Q: The target is the core-binding domain of the XerD-like tyrosine recombinase from Streptococcus mutans serotype c.

Target sequence: MITFISKFLASKSLTLNSQKSYLYDLQQFAEIIGEEVTPNKLKLYEQSLADLKVSAKKRKISAVNQFLFFLY

Starting nanobody, numbered sequentially: AVQLQASGGGFVQPGGSLRLSCAASGFTVSDYEMGWFRQAPGKEREFVSAIDSDGGITYYADSVKGRFTISRDNSKNTVYLQMNSLRAEDTATYYCAAALIGLGRPEFVDYWGQGTQVTVSS

A: All structures and binding changes here are predictions, not measurements.

Q: What do E33V and L100H do?

A: Binder Glu33 in CDR1 rests against target Asn65, and Leu100 in CDR3 against target Glu46. Computed binding holds steady, so the starting design remains the current lead. His100 hydrogen-bonds to Glu46 while Val33 only grazes Asn65, possibly offsetting effects.

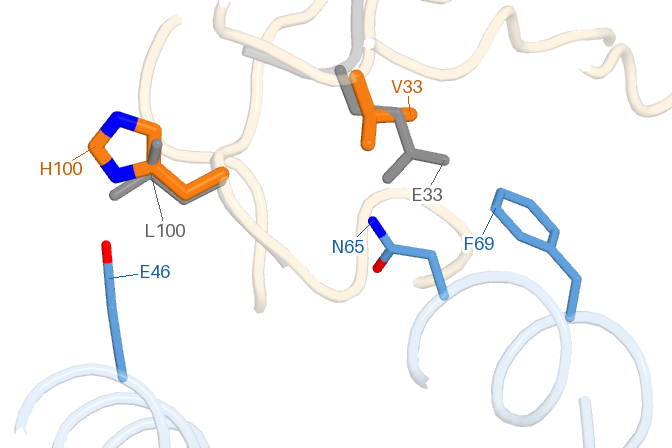
E33V and L100H near target Glu46, Asn65 and Phe69, with old side chains gray, new ones orange and target residues blue. The close-ups each come from a single predicted structure, whose polar contacts are dashed; the text counts only contacts that most of the models share.

Q: What about G102S in CDR3?

A: The Gly102 backbone hydrogen-bonds to target Asn65 and Tyr72. Predicted affinity is higher, and this mutant becomes the current lead. Ser102 hydrogen-bonds to Asn65 and meets target Leu68, so a small polar side chain probably fills spare room.

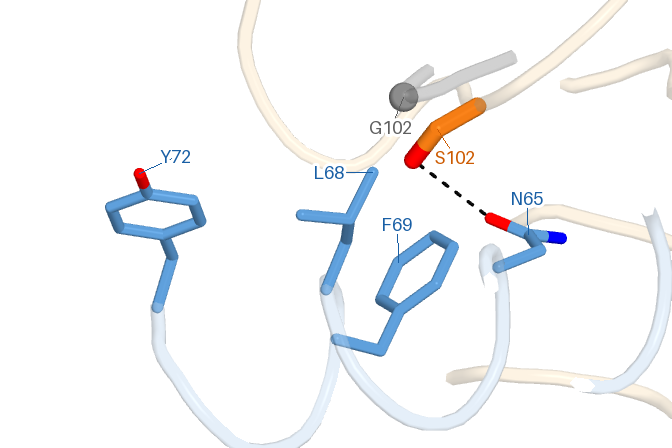
G102S beside target Asn65, Leu68, Phe69 and Tyr72.

Q: And L103P with F108G, both in CDR3?

A: Leu103 brushes target Asn65 and Phe69, while Phe108 lies against target Val37, Pro39, Leu42 and Tyr72. Computed binding goes down, and both swaps are dropped. Pro103 sits closer to Asn65 and Phe69, but Gly108 makes no lasting contact. Losing the ring plausibly outweighs the new packing.

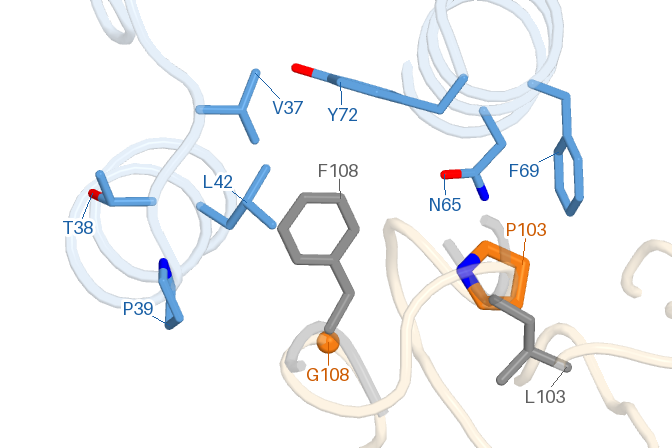
L103P and F108G with target Val37, Pro39, Leu42, Asn65 and Phe69.

Q: How does E33F fare?

A: In the current lead, Glu33 hydrogen-bonds to target Asn65. The swap is expected to reduce affinity and is set aside. Phe33 contacts target Ile61 and Asn65, while binder Glu107 and Phe108 lose target Pro39. A bulky, rigid ring may shift the binder.

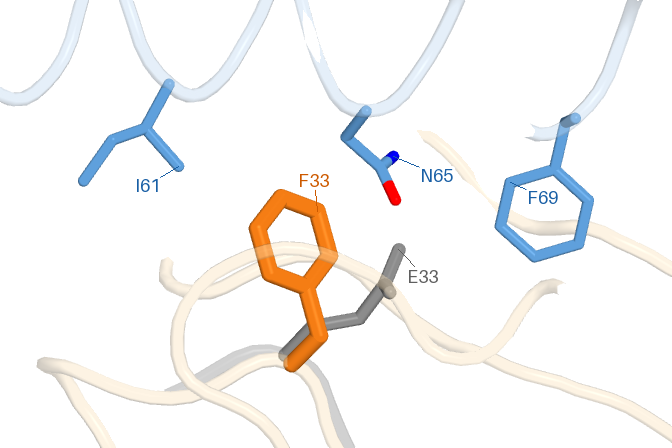
E33F near target Ile61, Asn65 and Phe69.

Q: What happens with R105F and E107Y in CDR3?

A: Arg105 leans on target Tyr72, and Glu107 on target Pro39. Predicted affinity is far lower, so neither is kept. The mutant has no reliable placement, leaving no contacts to explain the loss.

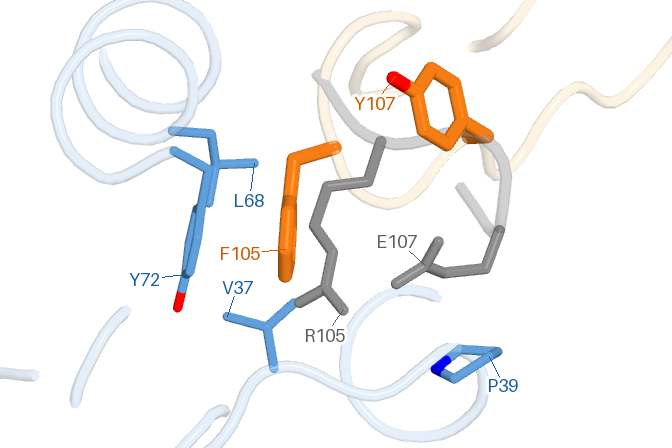
R105F and E107Y with target Val37, Pro39, Leu68 and Tyr72.

Q: What of I57N with G104V?

A: Ile57 in CDR2 touches target Gln66, and Gly104 in CDR3 skims target Phe69 and Tyr72. Computed binding goes up, and both swaps join the current lead. Asn57 still meets Gln66, while Val104 nestles against target Leu68, Phe69 and Tyr72. Covering that hydrophobic patch could help, though this mutant cannot separate the swaps.

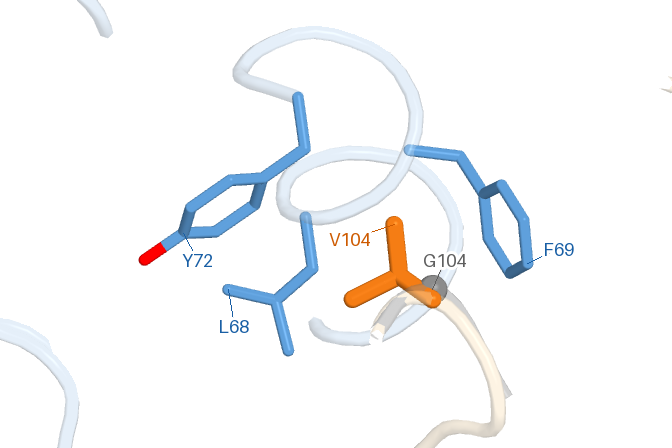
G104V beside target Leu68, Phe69 and Tyr72.

Q: How about E33S and A50V?

A: Glu33 hydrogen-bonds to target Asn65, and Ala50 in CDR2 scarcely reaches target Phe69. The pair is expected to reduce affinity sharply and is discarded. Ser33 keeps the bond and Val50 presses on Phe69, while binder Asp110 nears the like-charged target Glu46. Crowding or repulsion is possible, but the contacts give no clear explanation.

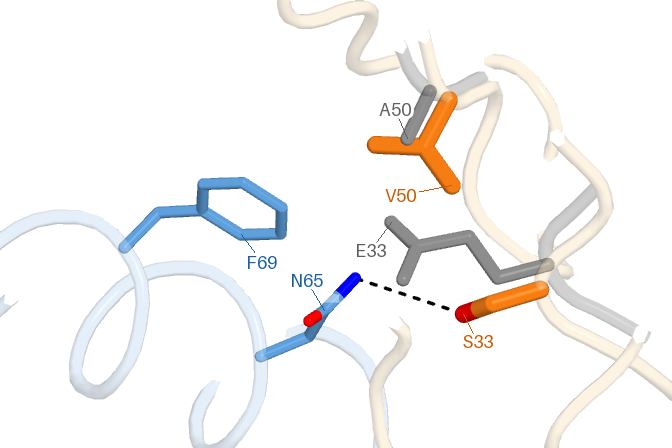
E33S and A50V near target Asn65 and Phe69.

Q: What do S30D and L100G do?

A: Ser30 in CDR1 has a backbone hydrogen bond to target Lys58, and Leu100 rests on target Glu46. Predicted affinity is slightly higher, so both carry forward. Asp30 keeps the bond, and Gly100 only grazes target Glu46 and Ile61. Negative charge near Lys58 may help, although binder Asp110 again approaches Glu46.

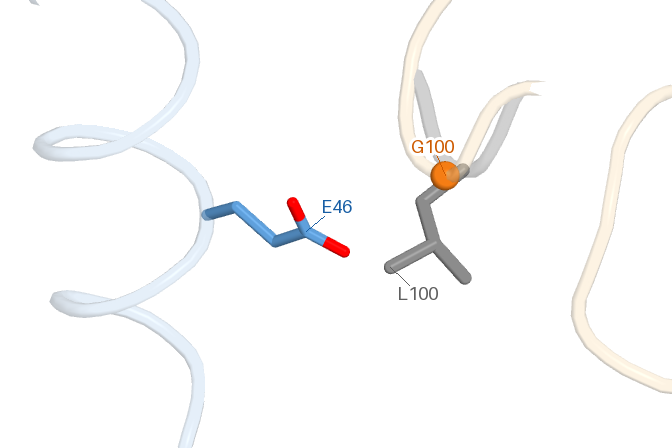
L100G beside target Glu46.

Q: And restoring two original residues, with N57I and G100L?

A: Asn57 now hydrogen-bonds to target Ser62 and touches Gln66, while Gly100 skims target Glu46 and Ile61. Computed binding is about the same, and the current lead stands. Ile57 meets Gln66, and Leu100 meets Glu46. This suggests that Val104, more than Asn57, supplies their joint gain.

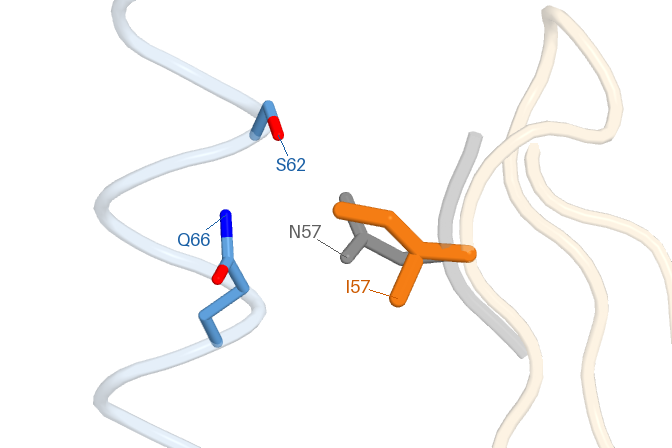
N57I near target Ser62 and Gln66.

Q: What about V104G with F108N?

A: Val104 covers target Leu68, Phe69 and Tyr72, and Phe108 covers target Val37, Thr38, Pro39 and Leu42. Computed binding goes down steeply, and neither swap stays. No dependable pose emerges, perhaps because both hydrophobic contacts are removed together.

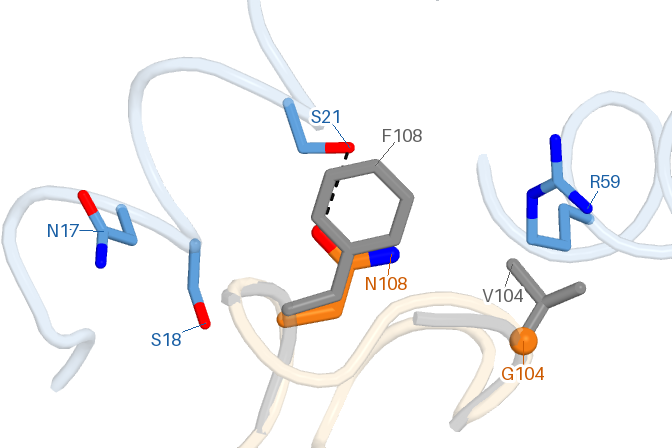
V104G and F108N, with the old binder overlaid on the new pose near target Asn17, Ser18, Ser21 and Arg59.

Q: How does E33M compare?

A: It replaces the glutamate bonded to target Asn65. Predicted affinity is essentially unchanged, so Glu33 stays. Met33 lies against target Asn65 and Phe69, and the backbone of binder Ile101 gains a hydrogen bond to Asn65. A flexible chain apparently fits more easily than a ring.

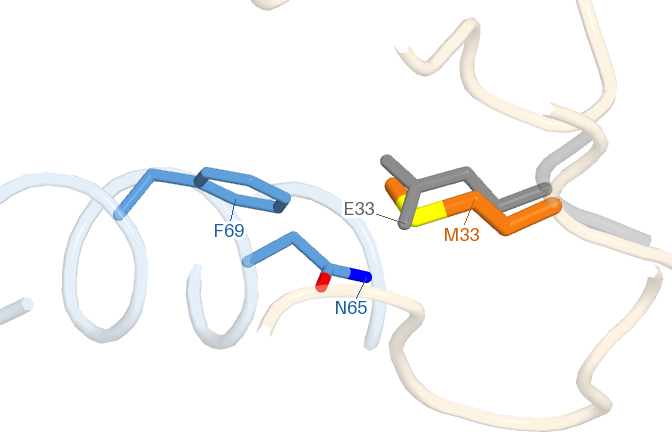
E33M beside target Asn65 and Phe69.

Q: What does F108N do alone?

A: Phe108 spans target Val37, Thr38, Pro39 and Leu42. Predicted affinity is far lower, and the swap is rejected. Asn108 retains only Leu42, and a new hydrogen bond from binder Arg105 to the Val37 backbone does not compensate. A small amide probably cannot cover this largely nonpolar surface.

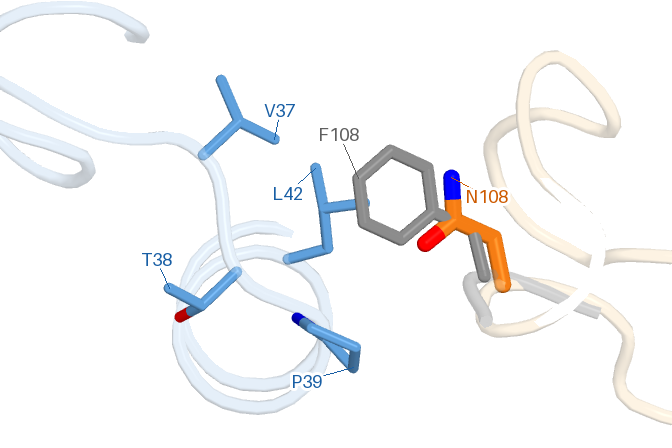
F108N with target Val37, Thr38, Pro39 and Leu42.

Q: And D30N with L103M?

A: The Asp30 backbone bonds to target Lys58, and Leu103 brushes target Asn65 and Phe69. Computed binding hardly moves, leaving the current lead in place. Asn30 keeps the bond, and Met103 grazes Phe69. Binder Asp31 loses its salt bridge to Lys58, so charge here seems a minor factor.

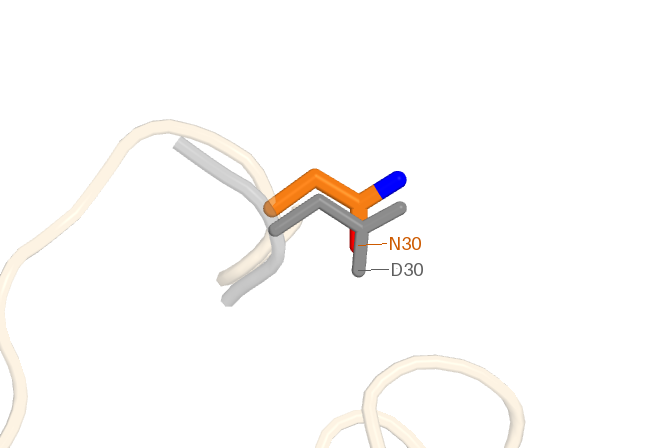
D30N, with no target residue close enough to draw.

Q: What happens with I101M in CDR3?

A: Ile101 sits against target Tyr45, Glu46 and Ile61. The swap is expected to leave affinity similar and is not adopted. Met101 also reaches target Leu42 and Val64, but binder Asp30 and Asn57 lose their hydrogen bonds, which may cancel any benefit.

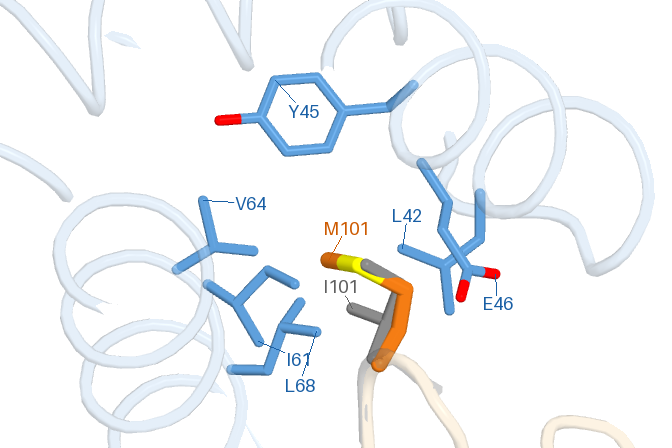
I101M among target Leu42, Tyr45, Glu46, Ile61 and Val64.

Q: How about S102W and F108L?

A: Ser102 hydrogen-bonds to target Asn65, and Phe108 covers the patch around target Pro39. Computed binding goes far down, so both are dropped. The mutant cannot be placed with confidence. Tryptophan may be too large or leucine too small, but neither swap is isolated.

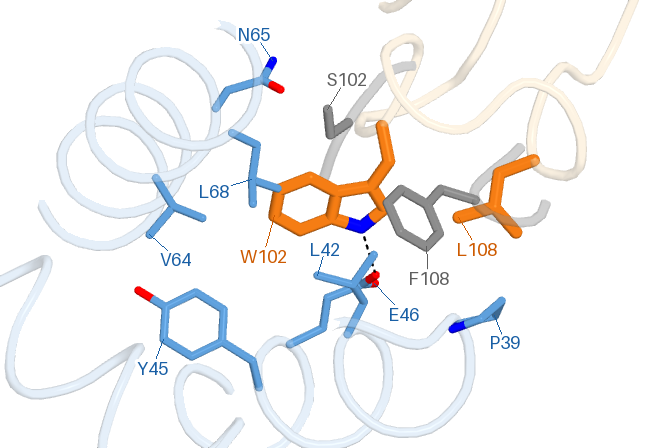
S102W and F108L with target Pro39, Leu42, Asn65 and Leu68.

Q: What does G100L do alone?

A: Gly100 lightly touches target Glu46 and Ile61. Predicted affinity is about level, and glycine stays. Leu100 regains Glu46, while binder Ile101 loses target Tyr45 and binder Asp30 and Asn57 lose their hydrogen bonds. The position appears tolerant, and the slight gain from S30D with L100G remains hard to assign.

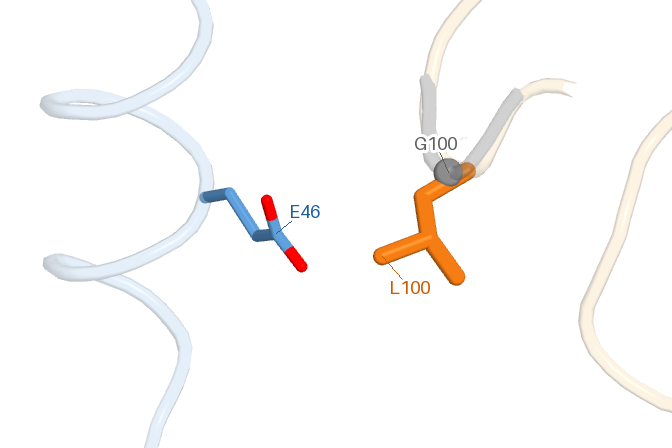
G100L beside target Glu46.

Q: And F108G by itself?

A: The Phe108 ring lies across target Val37, Thr38, Pro39 and Leu42. Removing it is expected to reduce affinity greatly, so it stays. Gly108 scarcely reaches Leu42, and binder Arg105 again bonds to the Val37 backbone. As with asparagine, lost hydrophobic coverage is the likely cause.

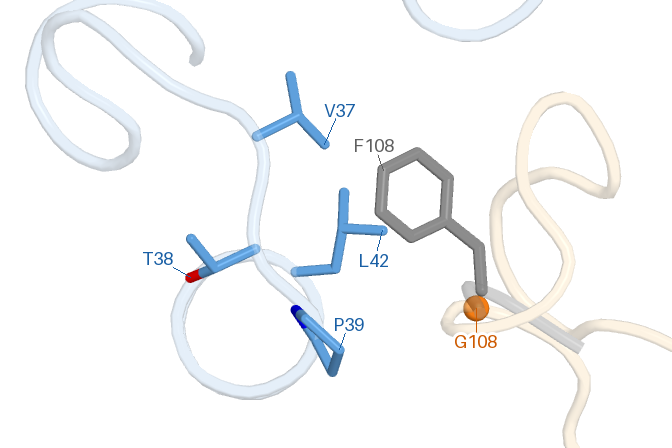
F108G with target Val37, Thr38, Pro39 and Leu42.

Q: Which design is best overall?

A: The current lead, carrying S30D, I57N, L100G, G102S and G104V. Its predicted affinity is far higher than the starting design's, with moderate confidence in the modelled interface.

Final sequence: AVQLQASGGGFVQPGGSLRLSCAASGFTVDDYEMGWFRQAPGKEREFVSAIDSDGGNTYYADSVKGRFTISRDNSKNTVYLQMNSLRAEDTATYYCAAAGISLVRPEFVDYWGQGTQVTVSS

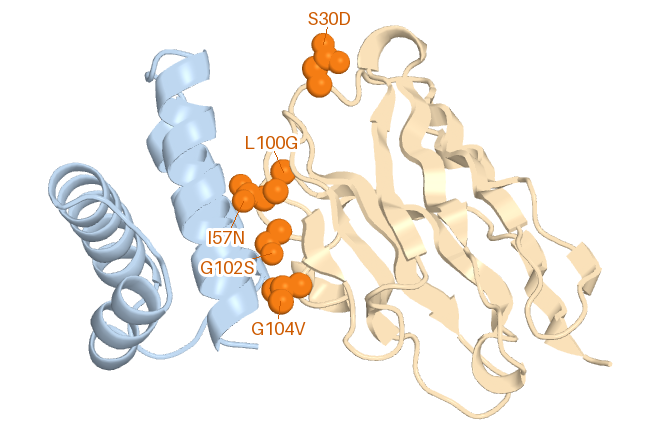
The whole final complex, with the target pale blue, the binder pale orange and side chains that differ from the start as orange spheres.

Q: What does this target want from a binder?

A: The predictions favor a CDR3 that covers its nonpolar surfaces. That means a large hydrophobic side chain like Phe108 over target Val37, Thr38, Pro39 and Leu42, and probably a compact one like Val104 against target Leu68, Phe69 and Tyr72. They also favor small, polar Ser102 bonding to target Asn65.

Binder positions 30, 57, 100 and 101 tolerate the alternatives tried, and position 33 accepts glutamate or methionine. Extra contacts alone do not ensure higher predicted affinity. The swaps to avoid are small or polar residues at 108 and phenylalanine at 33, along with R105F/E107Y, E33S/A50V and S102W/F108L, each judged only as a pair.